The target is an acetyltransferase (GNAT) domain-containing protein from Laceyella.

Target sequence: MMRILDMKDPVTLSRIVEIQQRAYRIEAEIIGCDQLPPLNDTEDSLKCSPETFIGYYEQDVLVGVLSYEQNGQLVDICRLAIHPAYFRRGIASRLLSHALELDGAAIWEVQTGQANRPAINCYLKHGFTIVESFATPEGIQLVKLRK

Starting minibinder: EVKYVSTKVEVPGIGSVTFMMKIEDDEIKIKKIRVRYDKYNSYYPSKDISPKKVEKLEDSFLVYTELTDKDGNKTEKIFEFSKDGEFLEIR

All structures here, and all verdicts on binding, are computed rather than measured.

The first round makes Y4D+R36H+Y44M in the binder. Y4, on strand 1, rests against the target's helical D44, K47 and C48; R36, on strand 3, has no steady partner; and loop residue Y44 grazes target Q111. The variant is predicted to bind less strongly than the start, which remains the incumbent. It cannot be placed reliably on the target. One plausible cost is trading an aromatic ring for a carboxylate near target D44, though any of the substitutions could contribute.

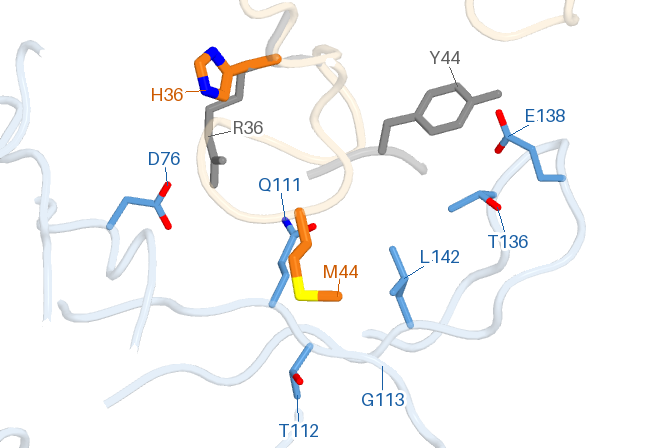
Y44M and R36H laid onto the earlier pose near target D76, Q111 and L142, with old side chains gray, new ones orange and target residues blue. Throughout, dashed lines are the polar contacts of just the one model drawn; the text goes by what most predictions agree on, which may be fewer bonds.

Next comes V5L+K31A+Y43N. Binder V5, on strand 1, brushes target C48, and loop residue Y43 has no lasting contact. K31, on strand 3, lies against target D44, S45 and C48 and forms a salt bridge with D44. With these substitutions, the target is expected to be held more tightly, and all are carried forward. A31 still touches target D44, binder K22 takes over the salt bridge, and L5 and N43 add no contacts. Removing the long lysine may ease the fit against the helix, but its effect is not isolated.

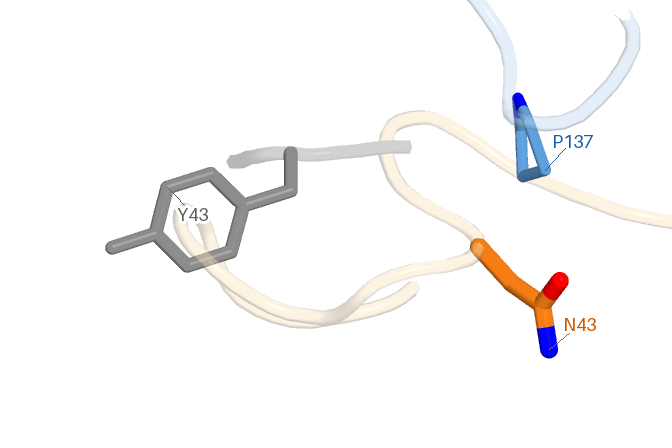
Y43N near target P137, with the old binder laid onto the new pose.

A31H+S42D+Y44H changes the alanine touching target D44, the unengaged loop residue S42, and the tyrosine grazing target Q111. In the model it appears to leave binding about the same, so the incumbent stays. The pose shifts: H31 touches target D44 and S45, H44 has no partner, and binder R36 pairs with target D76. D42 forms a salt bridge with target K144 but also approaches target E132, so attraction and repulsion may cancel.

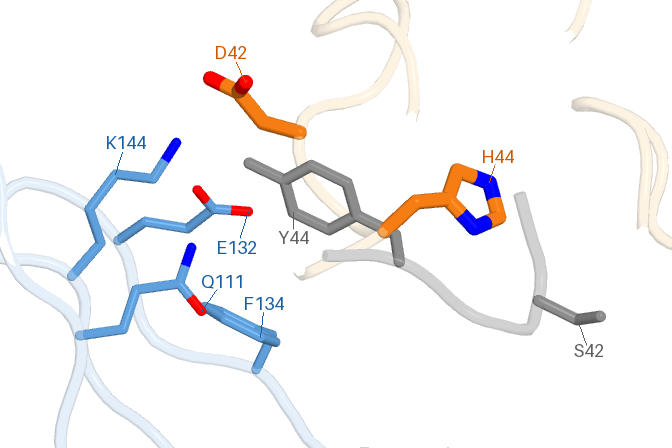
Y44H and S42D with target Q111, E132, F134 and K144.

In Y4R+S6V+S42G, the outgoing Y4 sits against target K47 and C48, its strand neighbour S6 skims target C48 and P50, and S42 is free of steady contacts. Predicted binding is far weaker than the incumbent's, and no dependable pose emerges. Arginine could be repelled by target K47, and branched valine may fit poorly where serine sits.

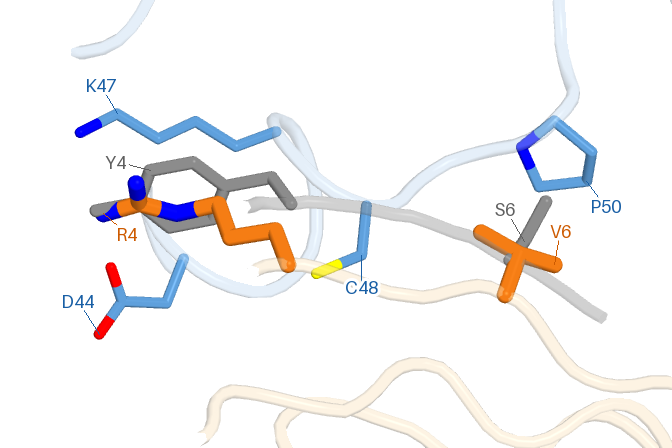
Y4R and S6V with target D44, K47, C48 and P50.

N43S alters a binder loop residue with no stable hold on the target. Should it be adopted, the target is predicted to be held about equally tightly, so N43 stays. Serine finds no partner either, which probably makes this polar exchange unimportant. The salt bridge from binder R36 to target D76 appears again, without evident benefit.

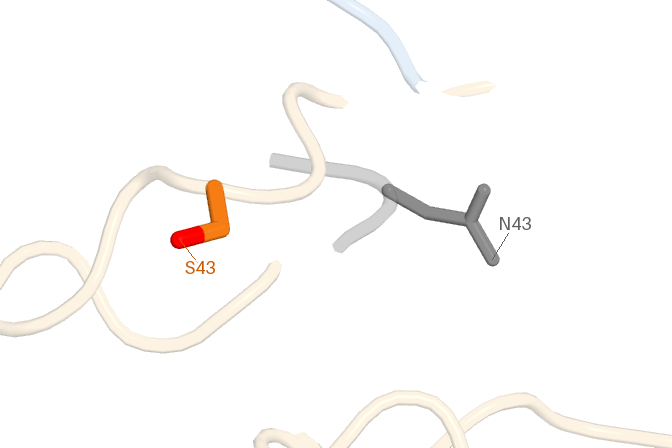
N43S with the old binder laid onto the new pose and no target residue close enough to draw.

S42G now comes alone, removing a loop side chain that makes no steady contact. It appears to leave modelled binding essentially unaffected and is not kept. G42 only brushes target A135, T136 and P137, while binder R36 again pairs with target D76. This points to the strand 1 substitutions as the likelier trouble in Y4R+S6V+S42G.

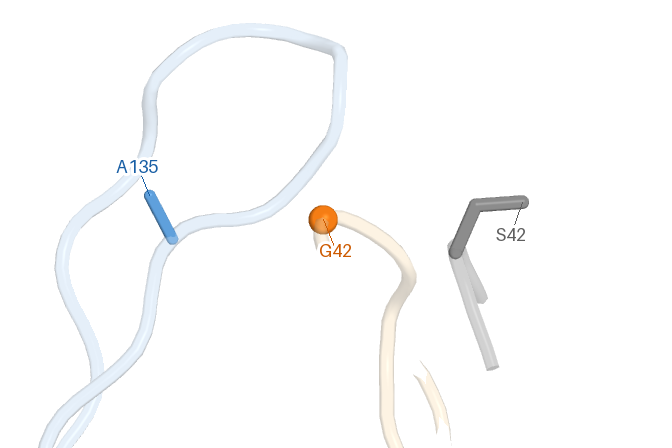
S42G near target A135, with the old binder laid onto the new pose.

S6D puts a charge on strand 1, where serine lightly touches target C48 and P50. The variant is computed to bind less strongly than the incumbent. D6 presses against target P50 and the pose shifts, bringing binder K22 against target D44 and binder R36 to target D76. Added contacts need not mean a better fit: this spot may lack room for a larger side chain, particularly one that prefers to stay hydrated.

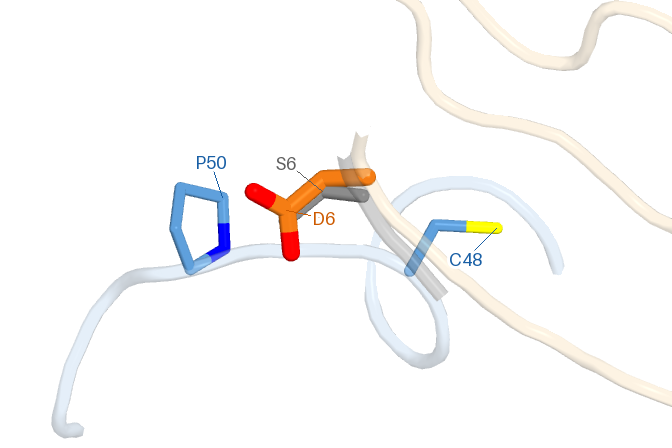
S6D with target C48 and P50.

P45Y replaces a binder loop proline that leans on target Q111. With tyrosine there, the target is expected to be held more tightly, and this becomes the incumbent. Y45 lies against target T136, P137 and L142 and hydrogen-bonds to target E138. Elsewhere, binder R34 gains contact with target P37, and binder K32 loses a salt bridge to target D41. The ring probably helps by covering a fairly nonpolar patch, although releasing proline's backbone constraint may also matter.

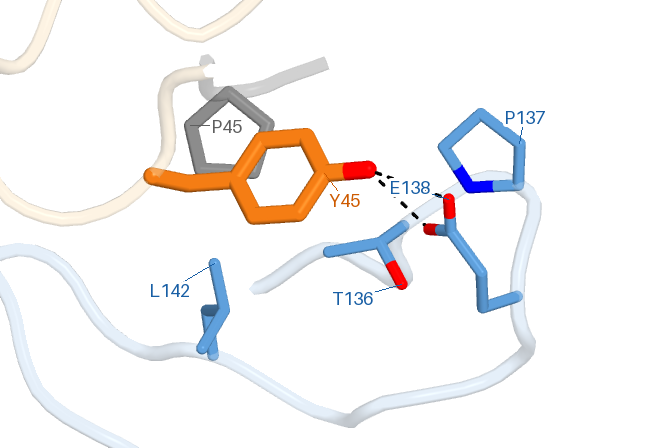
P45Y with target T136, P137, E138 and L142, the old binder laid onto the new pose.

Y4R+Y40E+Y45A exchanges three binder tyrosines. Y4 covers target D44, K47 and C48, and Y45 has the contacts just described. Y40, in the loop, covers target F134, T136 and P137 while its backbone hydrogen-bonds to target Q111. Modelling suggests that the combination severely impairs binding, and it gives no trustworthy placement. Losing aromatic surface at separate parts of the interface is a likely cause, though the blame cannot be divided.

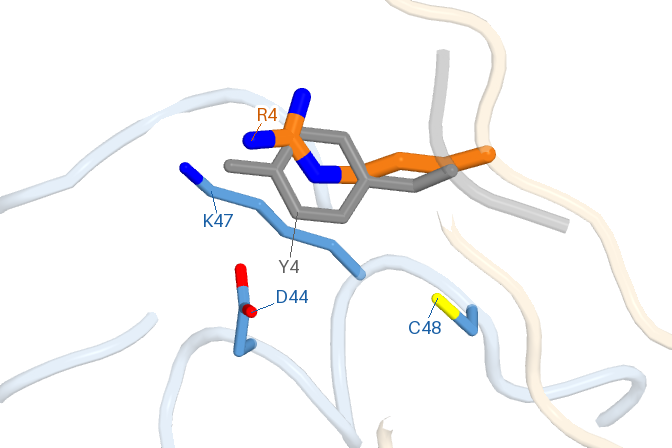
Y4R with target D44, K47 and C48.

R34F+Y40F+Y45E changes the same loop tyrosines along with R34 on strand 3. That arginine touches target P37, hydrogen-bonds to its backbone and pairs with target D41, while sitting near the like-charged target R79. The variant is predicted to bind far less strongly than the incumbent, again without a reliable pose. F34 cannot supply arginine's polar interactions, and E45 could bring negative charge beside target E138; either might contribute.

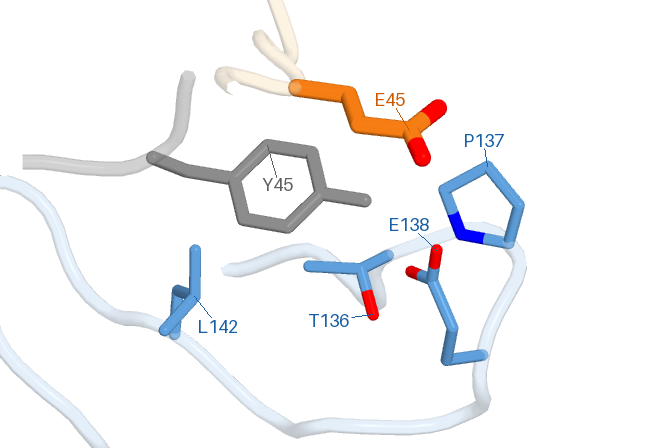
Y45E laid onto the earlier pose beside target T136, P137, E138 and L142.

The next round is A31L+S42G+Y45A. In the incumbent, A31 touches target D44, S42 now hydrogen-bonds to target Q111, and Y45 covers the patch around target P137. Should these be adopted, the predicted hold is about equally tight, so the incumbent stands. L31 keeps its contact, while A45 only skims target T136 and L142. The backbones of binder N41 and G42 bond to target Q111, and binder N43 bonds to the backbone of target C78. These loop interactions may compensate for the missing ring, so Y45 looks useful but replaceable.

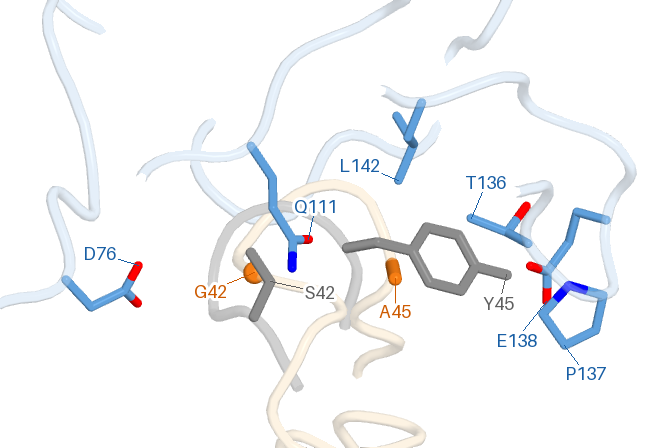
Y45A and S42G with target Q111, T136, P137, E138 and L142.

K32M changes a strand 3 lysine that touches target S45 and hydrogen-bonds to the backbone of target N40. In the model it appears to enhance binding, and it is carried forward. M32 nestles against both residues. In the binder loop, S42 trades target Q111 for K144, N43 reaches target E132 and F134, and Y44 lets go of target E27. With the lysine's salt bridge already gone, methionine may offer similar reach without the cost of partly burying a charge.

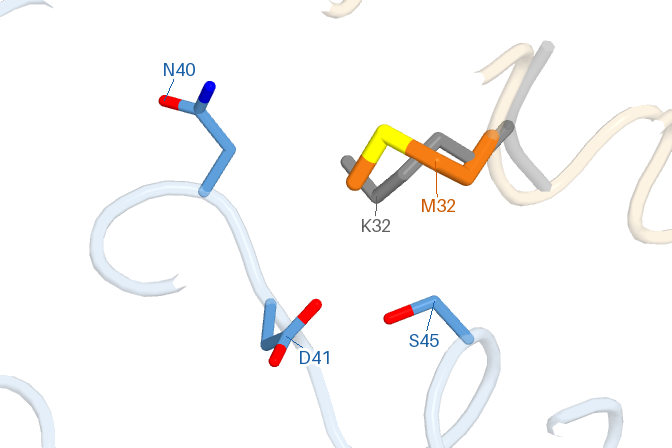
K32M with target N40, D41 and S45.

M32K+N43I+Y45P restores two starting residues and alters another in the loop. M32 contacts target N40 and S45; N43 lies on target E132 and F134 and bonds to target K144; Y45 covers target T136 and P137. Computed binding is far weaker than the incumbent's. In a shifted pose, K32 regains its backbone partner, I43 meets target P37, P38 and C78, and P45 touches target L142. Binder Y44 loses hydrogen bonds to target D76 and Q111. Undoing two individually favorable substitutions probably explains much of this, leaving isoleucine's role uncertain.

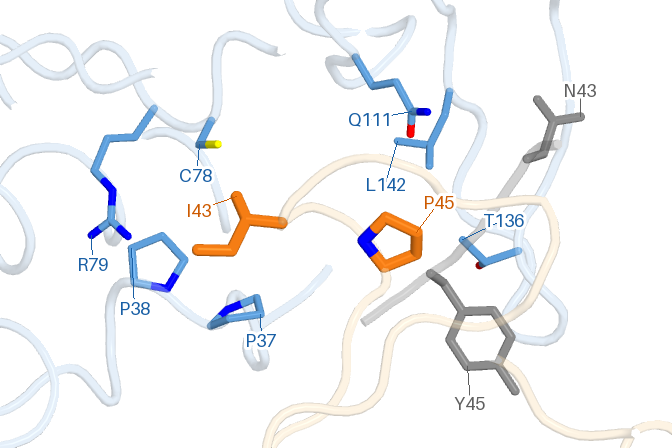
N43I and Y45P near target P37, P38, C78 and L142, with the old binder laid onto the new pose.

S16T+I28L+I49V makes conservative changes on binder strands 2, 3 and 4, at positions without steady target contact. With them, the target is expected to be held more tightly, and the variant becomes the incumbent. The new residues do not engage the target either, but the pose shifts. Binder Y40 settles onto target F134, T136 and P137, while binder N43 leaves target E132 and F134. Direct contacts at the substituted positions cannot explain the gain; a subtle adjustment of the binder's fold might.

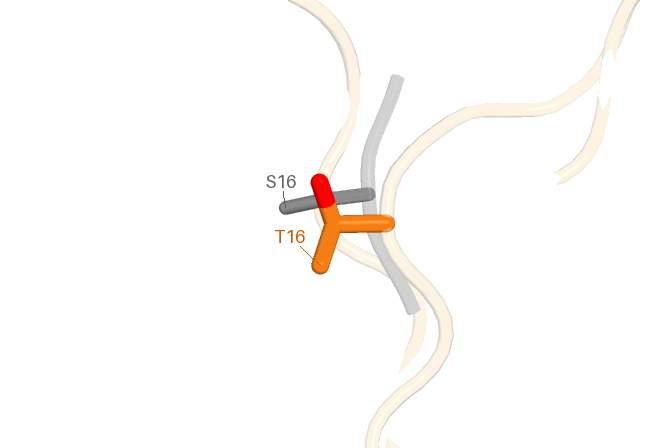
S16T, with no target residue near enough to be shown.

S6T adds a methyl group to a binder serine that now hydrogen-bonds to the backbone of target C48 through both its own backbone and its hydroxyl. It appears to impair modelled binding, so serine stays. T6 keeps the side-chain bond and touches target P50, but the backbone-to-backbone bond disappears. Extra bulk may hold the chains apart, consistent with the aspartate and valine variants.

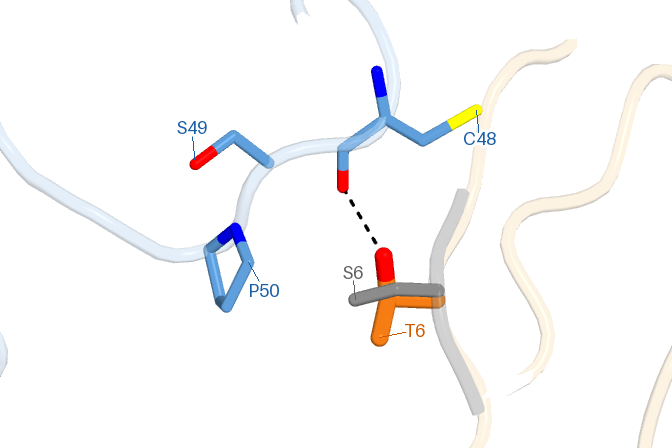
S6T with target C48, S49 and P50.

In L5F+A31R+Y44W, the outgoing L5 brushes target C48 and A31 sits against target D44 and S45. Y44 is now surrounded by target E27, I31, L36, Q111, T112 and L142, hydrogen-bonding to E27 and T112. The variant is predicted to bind far less strongly than the incumbent. F5 still only brushes target C48. R31 and binder K22 both pair with target D44, while binder M20 loses target S45. W44 keeps much of the nonpolar contact and reaches target I140, but makes neither hydrogen bond. Losing those bonds and crowding position 31 are both plausible causes.

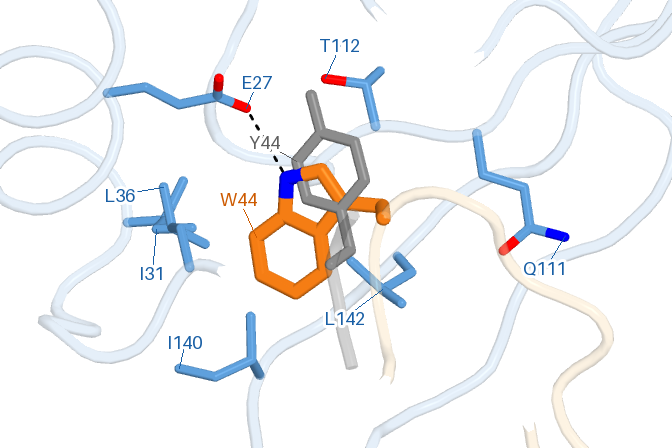
Y44W with target E27, I31, L36, Q111, T112, I140 and L142.

The best design overall is V5L+S16T+I28L+K31A+K32M+Y43N+P45Y+I49V. It is predicted to bind far better than the start, and its interface is modelled with confidence.

Final sequence: EVKYLSTKVEVPGIGTVTFMMKIEDDELKIAMIRVRYDKYNSNYYSKDVSPKKVEKLEDSFLVYTELTDKDGNKTEKIFEFSKDGEFLEIR

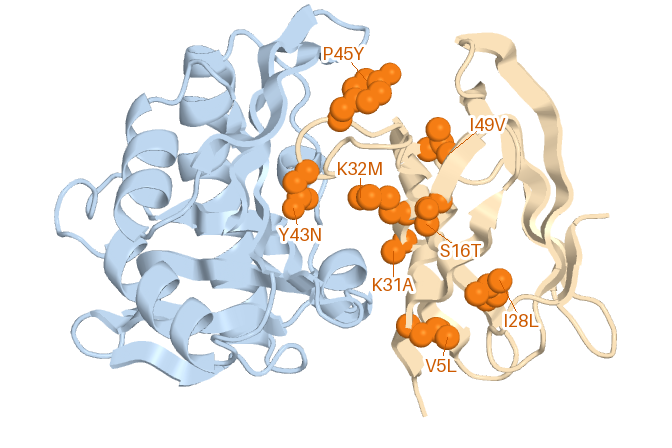
The whole final complex, with the target pale blue, the binder pale orange and side chains that differ from the start as orange spheres.

Along the target's stretch from N40 to P50, the predictions favor a close fit with mostly uncharged side chains: binder Y4, S6, M20, A31 and M32. Single substitutions support the small serine at 6 and methionine over lysine at 32. Evidence for tyrosine at 4 and alanine at 31 comes from combinations, in which histidine and leucine also seem tolerable at 31.

In the binder loop, the predictions favor tyrosines: Y40 over target F134, T136 and P137, Y45 over target T136 to E138, and Y44 among target I31, L36 and L142 with its hydroxyl bonded to E27 and T112. Polar contacts complete the modelled interface, though none is tested in isolation. Binder K8, R34, K39 and K47 pair with target E69, D41, E132 and E138 respectively, and binder N41, N43 and D48 hydrogen-bond to target Q111, C78 and N40.

The predictions argue against enlarging binder position 6 or returning to lysine at 32 or proline at 45. More tentatively, they disfavor charged replacements for the tyrosines at 4, 40 and 45, long basic side chains at 31, and giving up the polar interactions of R34 or Y44. An extra salt bridge alone is a poor reason to expect tighter binding to this target.